Substitutions in a nanobody directed at ParE

The binder covered a largely helical surface of the bacterial plasmid stabilization protein ParE, where a hydrophobic patch lay between basic and acidic side chains. All structures and binding changes came from computational prediction, with no laboratory measurement.

Target: MAGNDAPSPATFLLTRNAALDLRRIHARSRREWGDDVADRYLADLYATMADAAVNPEKGRLRQHRSTPFLMVSARQHYVIYDLVPEGIAVLTVQHQVRDIETLIAELTPAFHAEVERLKRKA

Starting nanobody: QVQLVESGGGLVQAGGTLKLSCAASGSISFGILAAWYRQAPGKQRELVASILSGDYTDYADSVKGRFTISKDNAENTLYLRMNSLKPEDTAVYYCKALDVTRNSRNSYWGQGTQVTVSS

Co-folded model of the target and the binder:
Amino acid sequence: MAGNDAPSPATFLLTRNAALDLRRIHARSRREWGDDVADRYLADLYATMADAAVNPEKGRLRQHRSTPFLMVSARQHYVIYDLVPEGIAVLTVQHQVRDIETLIAELTPAFHAEVERLKRKA
Amino acid sequence: QVQLVESGGGLVQAGGTLKLSCAASGSISFGILAAWYRQAPGKQRELVASILSGDYTDYADSVKGRFTISKDNAENTLYLRMNSLKPEDTAVYYCKALDVTRNSRNSYWGQGTQVTVSS
């Protein structure tokens, strides 16, 4: 590929809520299993987000009270995301035993505002 | 040739200020998780401060309000500004970066820089 026409890589954006989720997951993993295991777990979550950014349609489309979201599994968590022009915006990362549909419906207005904030920062 | 190199350590009086730097070379970036750890003699290494995905910082309770983690993407450098230093802050300080792609997951550590705070 000639250098001046190379396509921009797809990317993922983290909402504040998603970043806090990842921070809490990593901190708990460090406490319970040590730095090496926690880093590996976090790396697997990020690798899944990077893959979803390139192939966002691989996620399962889910809905709660007309609030759509996309979901992929990553280790013992779900990565919950929405589409943006640059790739994806990760809305939250939740353990697979949580009631994710109800949580998403309650947080949807905040997610939309945060996605718009991330786009303006880019 | 991929490495993290700390600098800025030294001897300082209590109440003083130091700024640590960690320069990344090669393909390492501070884009996912970047952190400072410290290890005092006879103690386990502990997390001091971290940045997750650029903007989201966290601090150990013992340093909140006194230390500030930051990074400069253009210089590919991680910083720790340490104010109001106490003798209890005496330790070797290490930087760490977690670098992740779809296909590779690497954790990198620097060799450490000594910080000594005298009474």

Residues were numbered sequentially along each chain, not by an antibody scheme. Initially, the binder's CDR1 lay against target H26, L42 and Y46, CDR2 reached from A19 to R23 and across to Y46, and CDR3 followed the helix from D39 to V54. Each design was made from, and compared with, the best so far, termed the incumbent.

1. Tested together, L33V and S107A were predicted to come out far behind the starting binder. In CDR1, L33 had packed against target H26 and L42, and in CDR3, S107 had hydrogen-bonded to target D39. No reliable complex emerged. Valine's shorter reach, the missing hydroxyl or both may have been responsible.

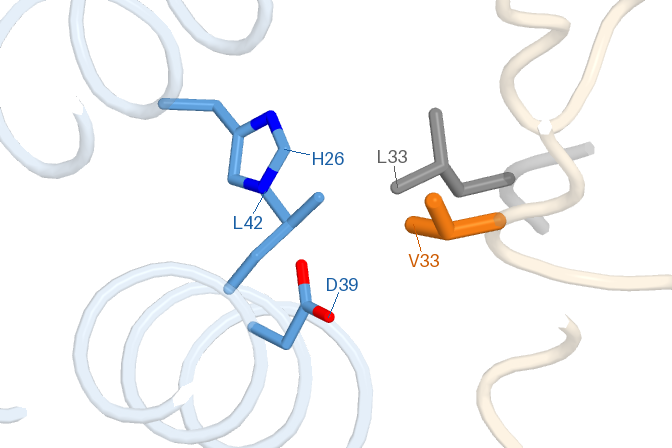
L33V beside target H26, D39 and L42, with the old side chain gray, the new one orange and target residues blue. Here and below, any dashes link polar atoms that lie close in one sampled model; the text follows the consensus of the predictions, so the two can differ.

2. When S107K was put into the binder, predicted affinity rose. The serine's hydrogen bond to target D39 gave way to salt bridges with both D36 and D39, suggesting that a long, positive side chain suited this acidic patch. This design became the incumbent.

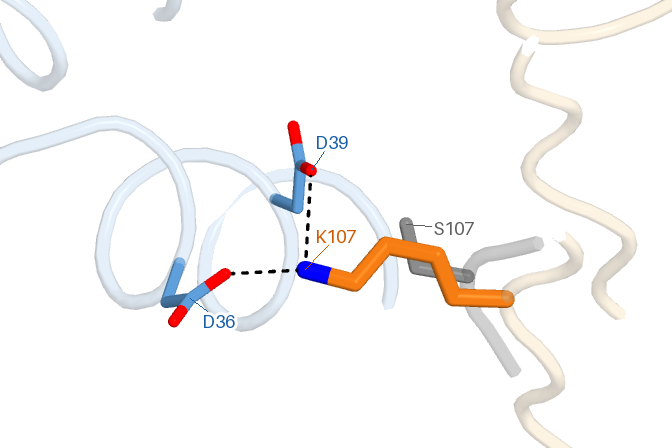
S107K with target D36 and D39.

3. Incorporating I32Y and R102S did not appreciably alter modelled affinity. In CDR1, Y32 kept the packing on target Y46, added a backbone hydrogen bond to it and reached F12. In CDR3, S102 still touched target A50 and D51 but lost the D51 salt bridge and the V54 contact. Neither substitution was retained.

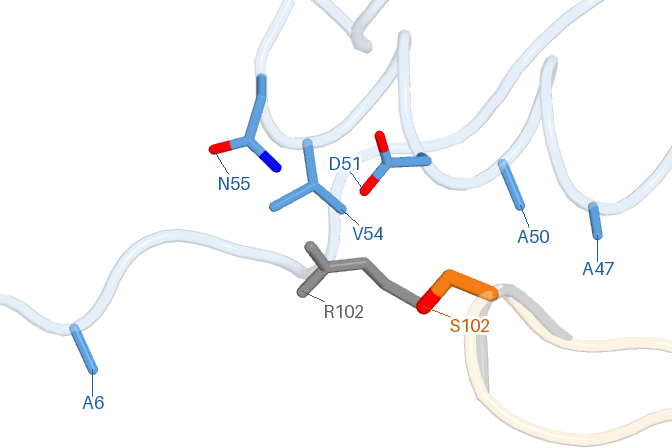
R102S with target A47, A50, D51, V54 and N55.

4. With L98W introduced, the computed verdict for binding was severe impairment. L98, in CDR3, had rested on target L42 and A43, and the variant could not be placed with confidence. The indole was probably too large to lie so close against the helix.

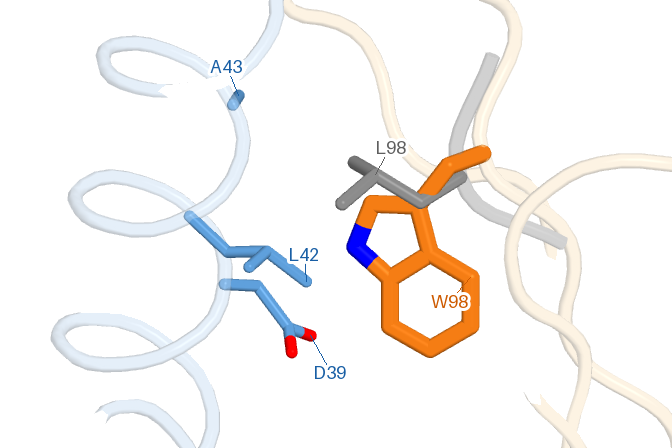
L98W overlaid on the incumbent's pose, with target D39, L42 and A43.

5. With R102H, the target was predicted to be held about equally tightly, and the incumbent stood. Histidine packed on target A50 and D51 without a salt bridge. Arginine had also placed its charge near target K58, so losing that repulsion may have offset the lost attraction.

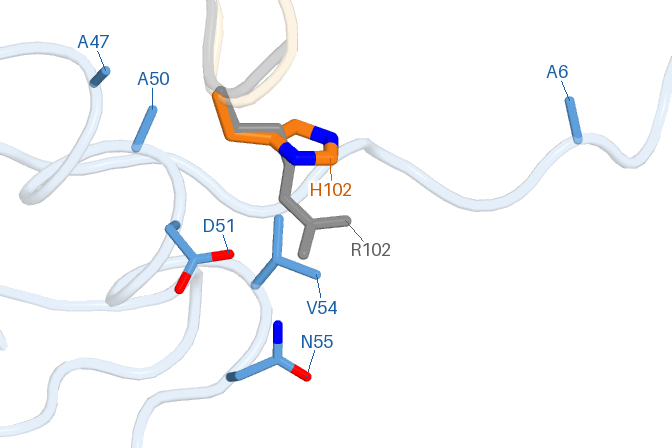
R102H with target A50, D51, V54 and neighbors.

6. The change was D58Q with T101I, and the modelled hold on the target was far looser. D58, in CDR2, had formed a salt bridge with target R23, whereas T101, in CDR3, had only grazed target A47 and A50. No dependable pose remained. Neutralizing D58 was the likelier cause, although it was not tested alone.

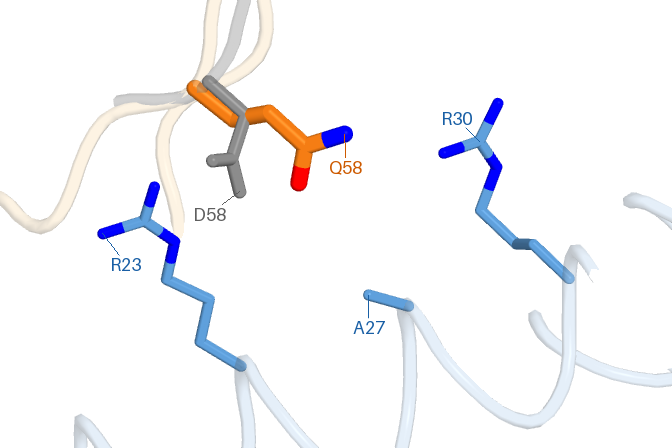
D58Q with target R23, A27 and R30.

7. When L52S was tested, it fell far behind the incumbent in the predictions. This CDR2 leucine had packed against target R23, H26 and L42, and with serine the binding mode became uncertain. A small polar residue presumably left that space unfilled.

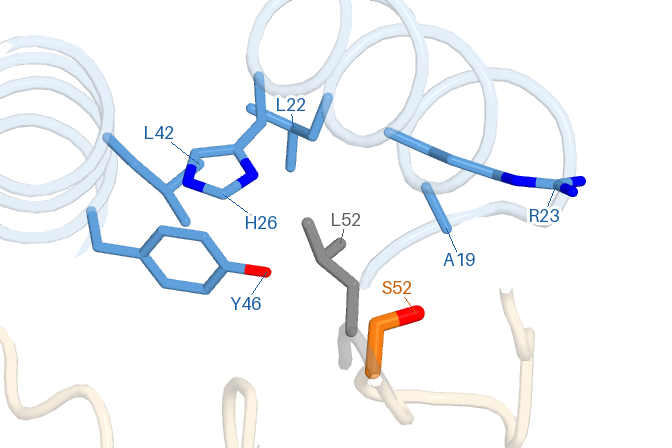
L52S overlaid on the incumbent's pose, with target R23, H26, L42 and neighbors.

8. When R102V was put in, computed affinity held, and the incumbent was kept. Like serine and histidine, valine touched target A50 and D51 without pairing charges, which again implied that the salt bridge was dispensable.

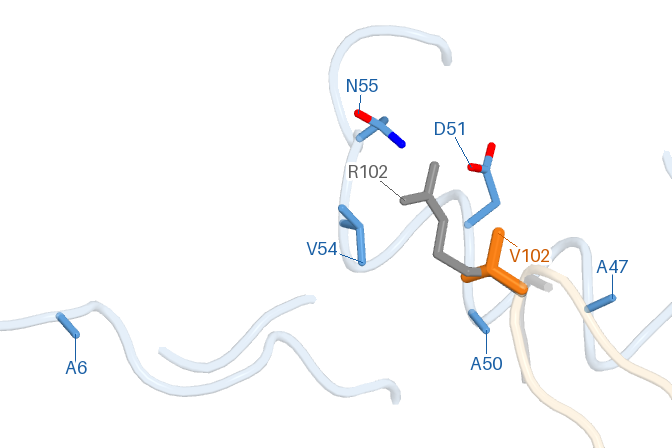
R102V with target A50, D51, V54 and neighbors.

9. Incorporating I28V and I32V, both in CDR1, boosted predicted affinity. Position 28 made no consistent target contact before or after, and V32 packed on target Y46 as isoleucine had. Binder L98 gained a contact with target D39, but the contacts did not clearly explain the gain. Both substitutions passed into the new incumbent.

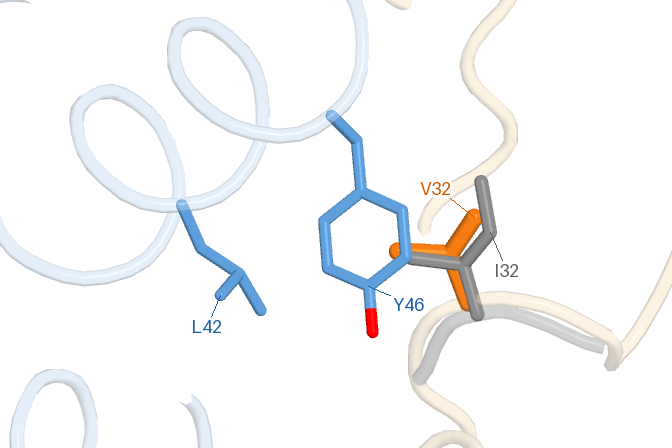
I32V with target L42 and Y46.

10. With V32Y and L98F introduced, the predicted verdict was marked impairment. V32 had lain on target Y46, and L98 on target D39, L42 and A43, but the variant had no credible placement. Because Y32 was tolerated in design 3 and W98 was not in design 4, crowding at position 98 seemed the more probable cause.

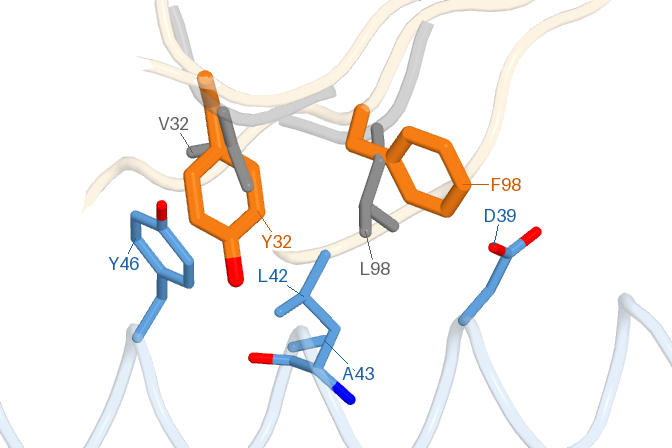
L98F and V32Y overlaid on the incumbent's pose, with target D39, L42, A43 and Y46.

11. With Y56Q and V100I, the target was expected to be held more weakly. In CDR2, Q56 kept tyrosine's contacts with target A19, L20 and R23. In CDR3, I100 kept target A43 and Y46 but lost A47. Binder L33 also lost target L42, and L52 moved from target R23 to L42. The extra methyl at position 100 may have shifted the fit, but the substitutions were not separated.

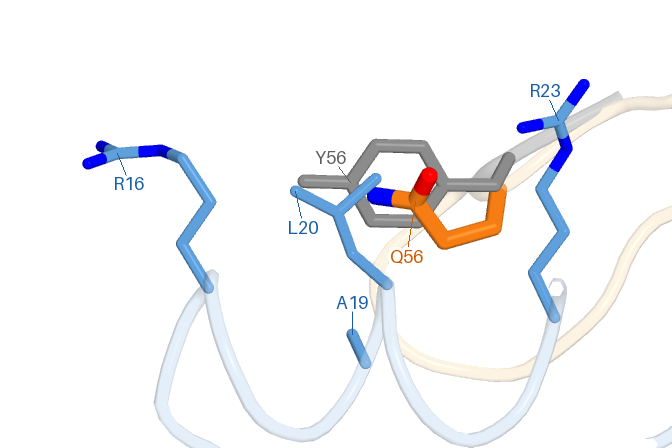
Y56Q with target R16, A19, L20 and R23.

12. The change was L33Y with R102G, and the predicted hold was looser. Y33 still packed on target H26 and L42, while G102 gave up the contacts with A50, D51 and V54. Binder L52 and Y56 both lost their packing on target R23. Either tyrosine's bulk or the absence of any side chain at position 102 could have accounted for this.

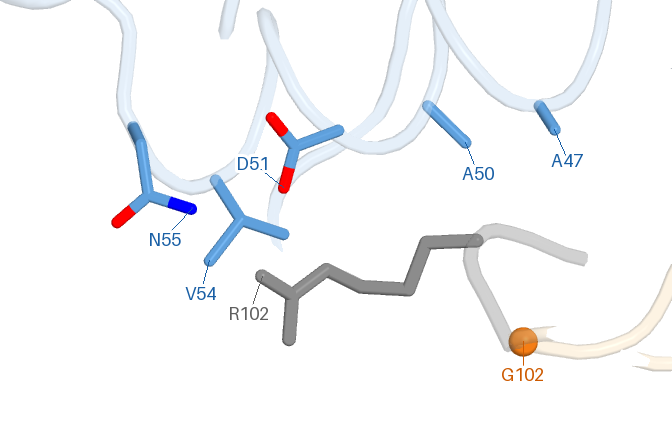
R102G with target A47, A50, D51, V54 and N55.

13. When S53G was tested, it came out roughly level with the incumbent in the model and was not kept. This CDR2 serine had packed on and hydrogen-bonded to target Y46, which glycine scarcely reached. The hydrogen bond therefore appeared to contribute little.

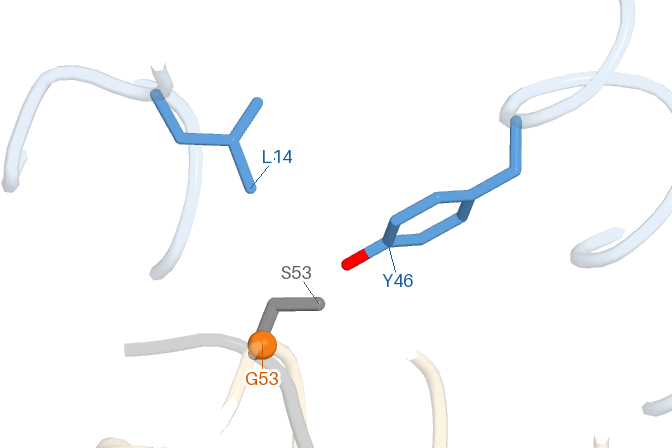
S53G with target L14 and Y46.

14. When L33M and R105S were put in, predicted affinity fell sharply. M33 only brushed target H26 and L42, where leucine had packed. In CDR3, S105 lost arginine's salt bridge with target D44 and most of its contact with A43. Either loss, or both, could have mattered.

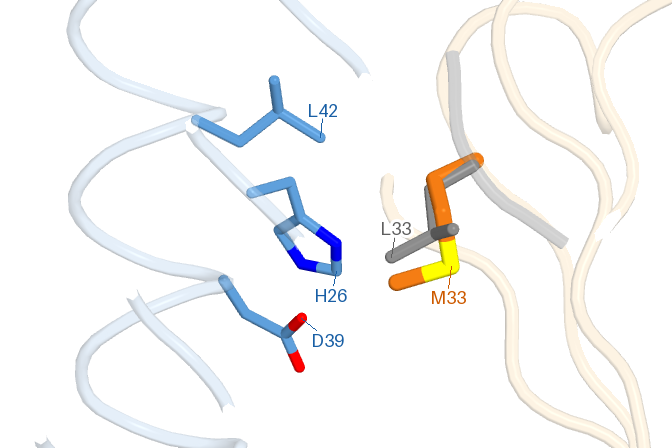
L33M with target H26, D39 and L42.

15. Incorporating G31I and L52F boosted computed affinity. In this incumbent L52 had packed only on target R23, whereas F52 engaged R23, H26 and L42, plausibly filling the space better. Position 31, in CDR1, made no lasting target contact, but neighboring F30 now packed on target F12 and Y46, so I31 may have helped by reshaping the loop. The pair was carried forward as the new incumbent.

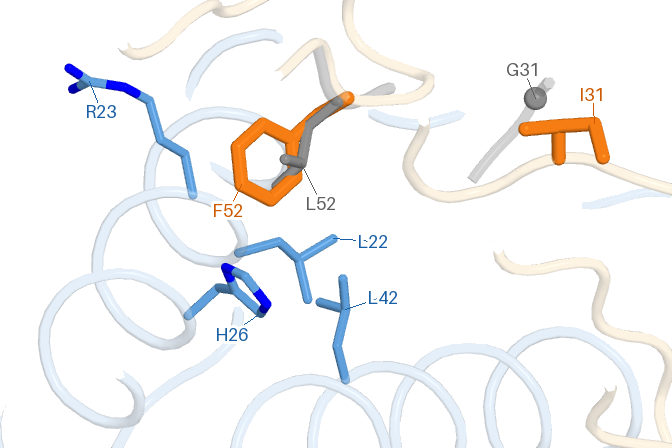
L52F and G31I with target L22, R23, H26 and L42.

16. With A34M and Y56D introduced, the modelled verdict was essentially no change, and neither was kept. Position 34, in CDR1, stayed clear of the target. D56 lost tyrosine's packing on target A19 and L20, kept R23 and formed a salt bridge with R16.

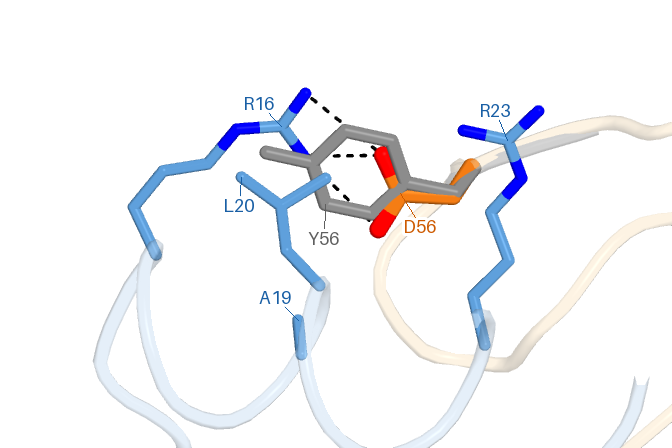
Y56D with target R16, A19, L20 and R23.

17. With L98K and R105F, the target was predicted to be held far more weakly. L98 had packed on target D39, and R105 had lain on target A43 and paired with D44. No trustworthy complex was obtained. Lysine may have been ill suited to the close fit at position 98, and phenylalanine could not replace the salt bridge.

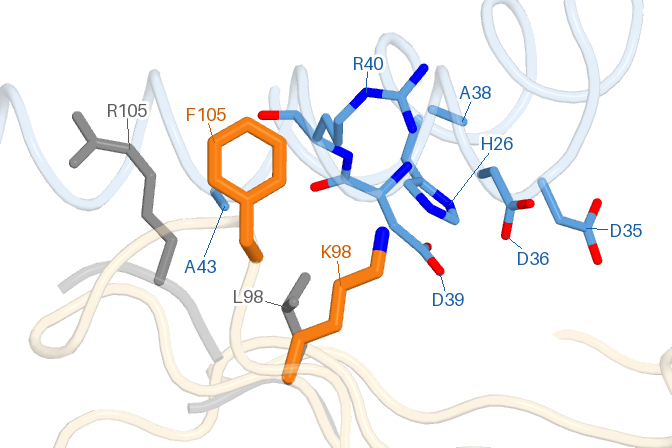
R105F and L98K overlaid on the incumbent's pose, with target D39, R40, A43 and neighbors.

18. The change was Y56D alone, and the predicted hold was neither tighter nor looser. Aspartate again paired with target R16, apparently making up for the packing lost on A19 and L20. The incumbent was retained.

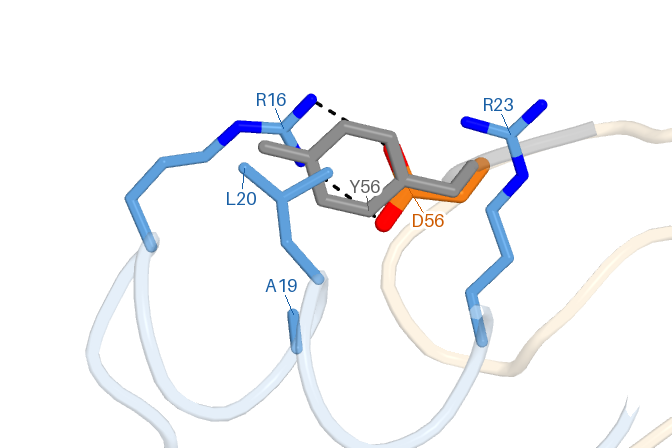
Y56D with target R16, A19, L20 and R23.

The best design overall was design 15, carrying I28V, G31I, I32V, L52F and S107K. It was predicted to bind far better than the starting nanobody, with a confidently modelled interface.

Final nanobody: QVQLVESGGGLVQAGGTLKLSCAASGSVSFIVLAAWYRQAPGKQRELVASIFSGDYTDYADSVKGRFTISKDNAENTLYLRMNSLKPEDTAVYYCKALDVTRNSRNKYWGQGTQVTVSS

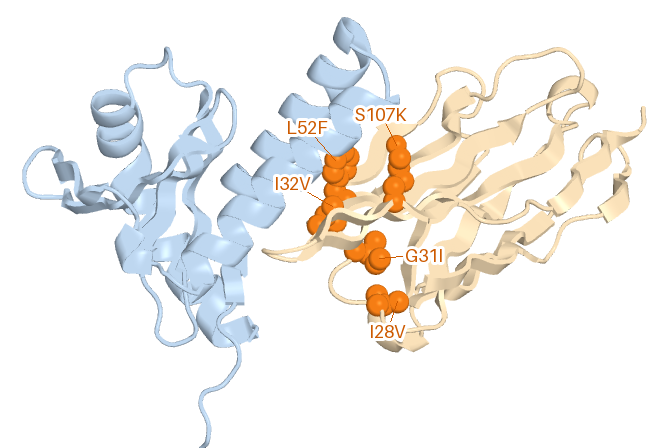
The final complex, with the target pale blue, the binder pale orange and side chains that differ from the start as orange spheres.

The predictions favored a hydrophobic center on target H26, L42, A43 and Y46, supplied by a large nonpolar residue at binder position 52, leucine at 33, valine at 32 and 100, and F30, with L98 close against the helix at target D39. Around it they favored complementary charges: K107 against target D36 and D39, K96 against D39, R105 against D44 and D58 against R23. Of these, only K107 was varied in isolation. Binder positions 53, 56 and 102 were more permissive, accepting glycine, aspartate and several neutral side chains, respectively. The predictions disfavored a small polar residue at 52 and tryptophan at 98. On the evidence of paired substitutions only, they also argued against other replacements of L98 or L33, and against removing the charge at 58 or 105.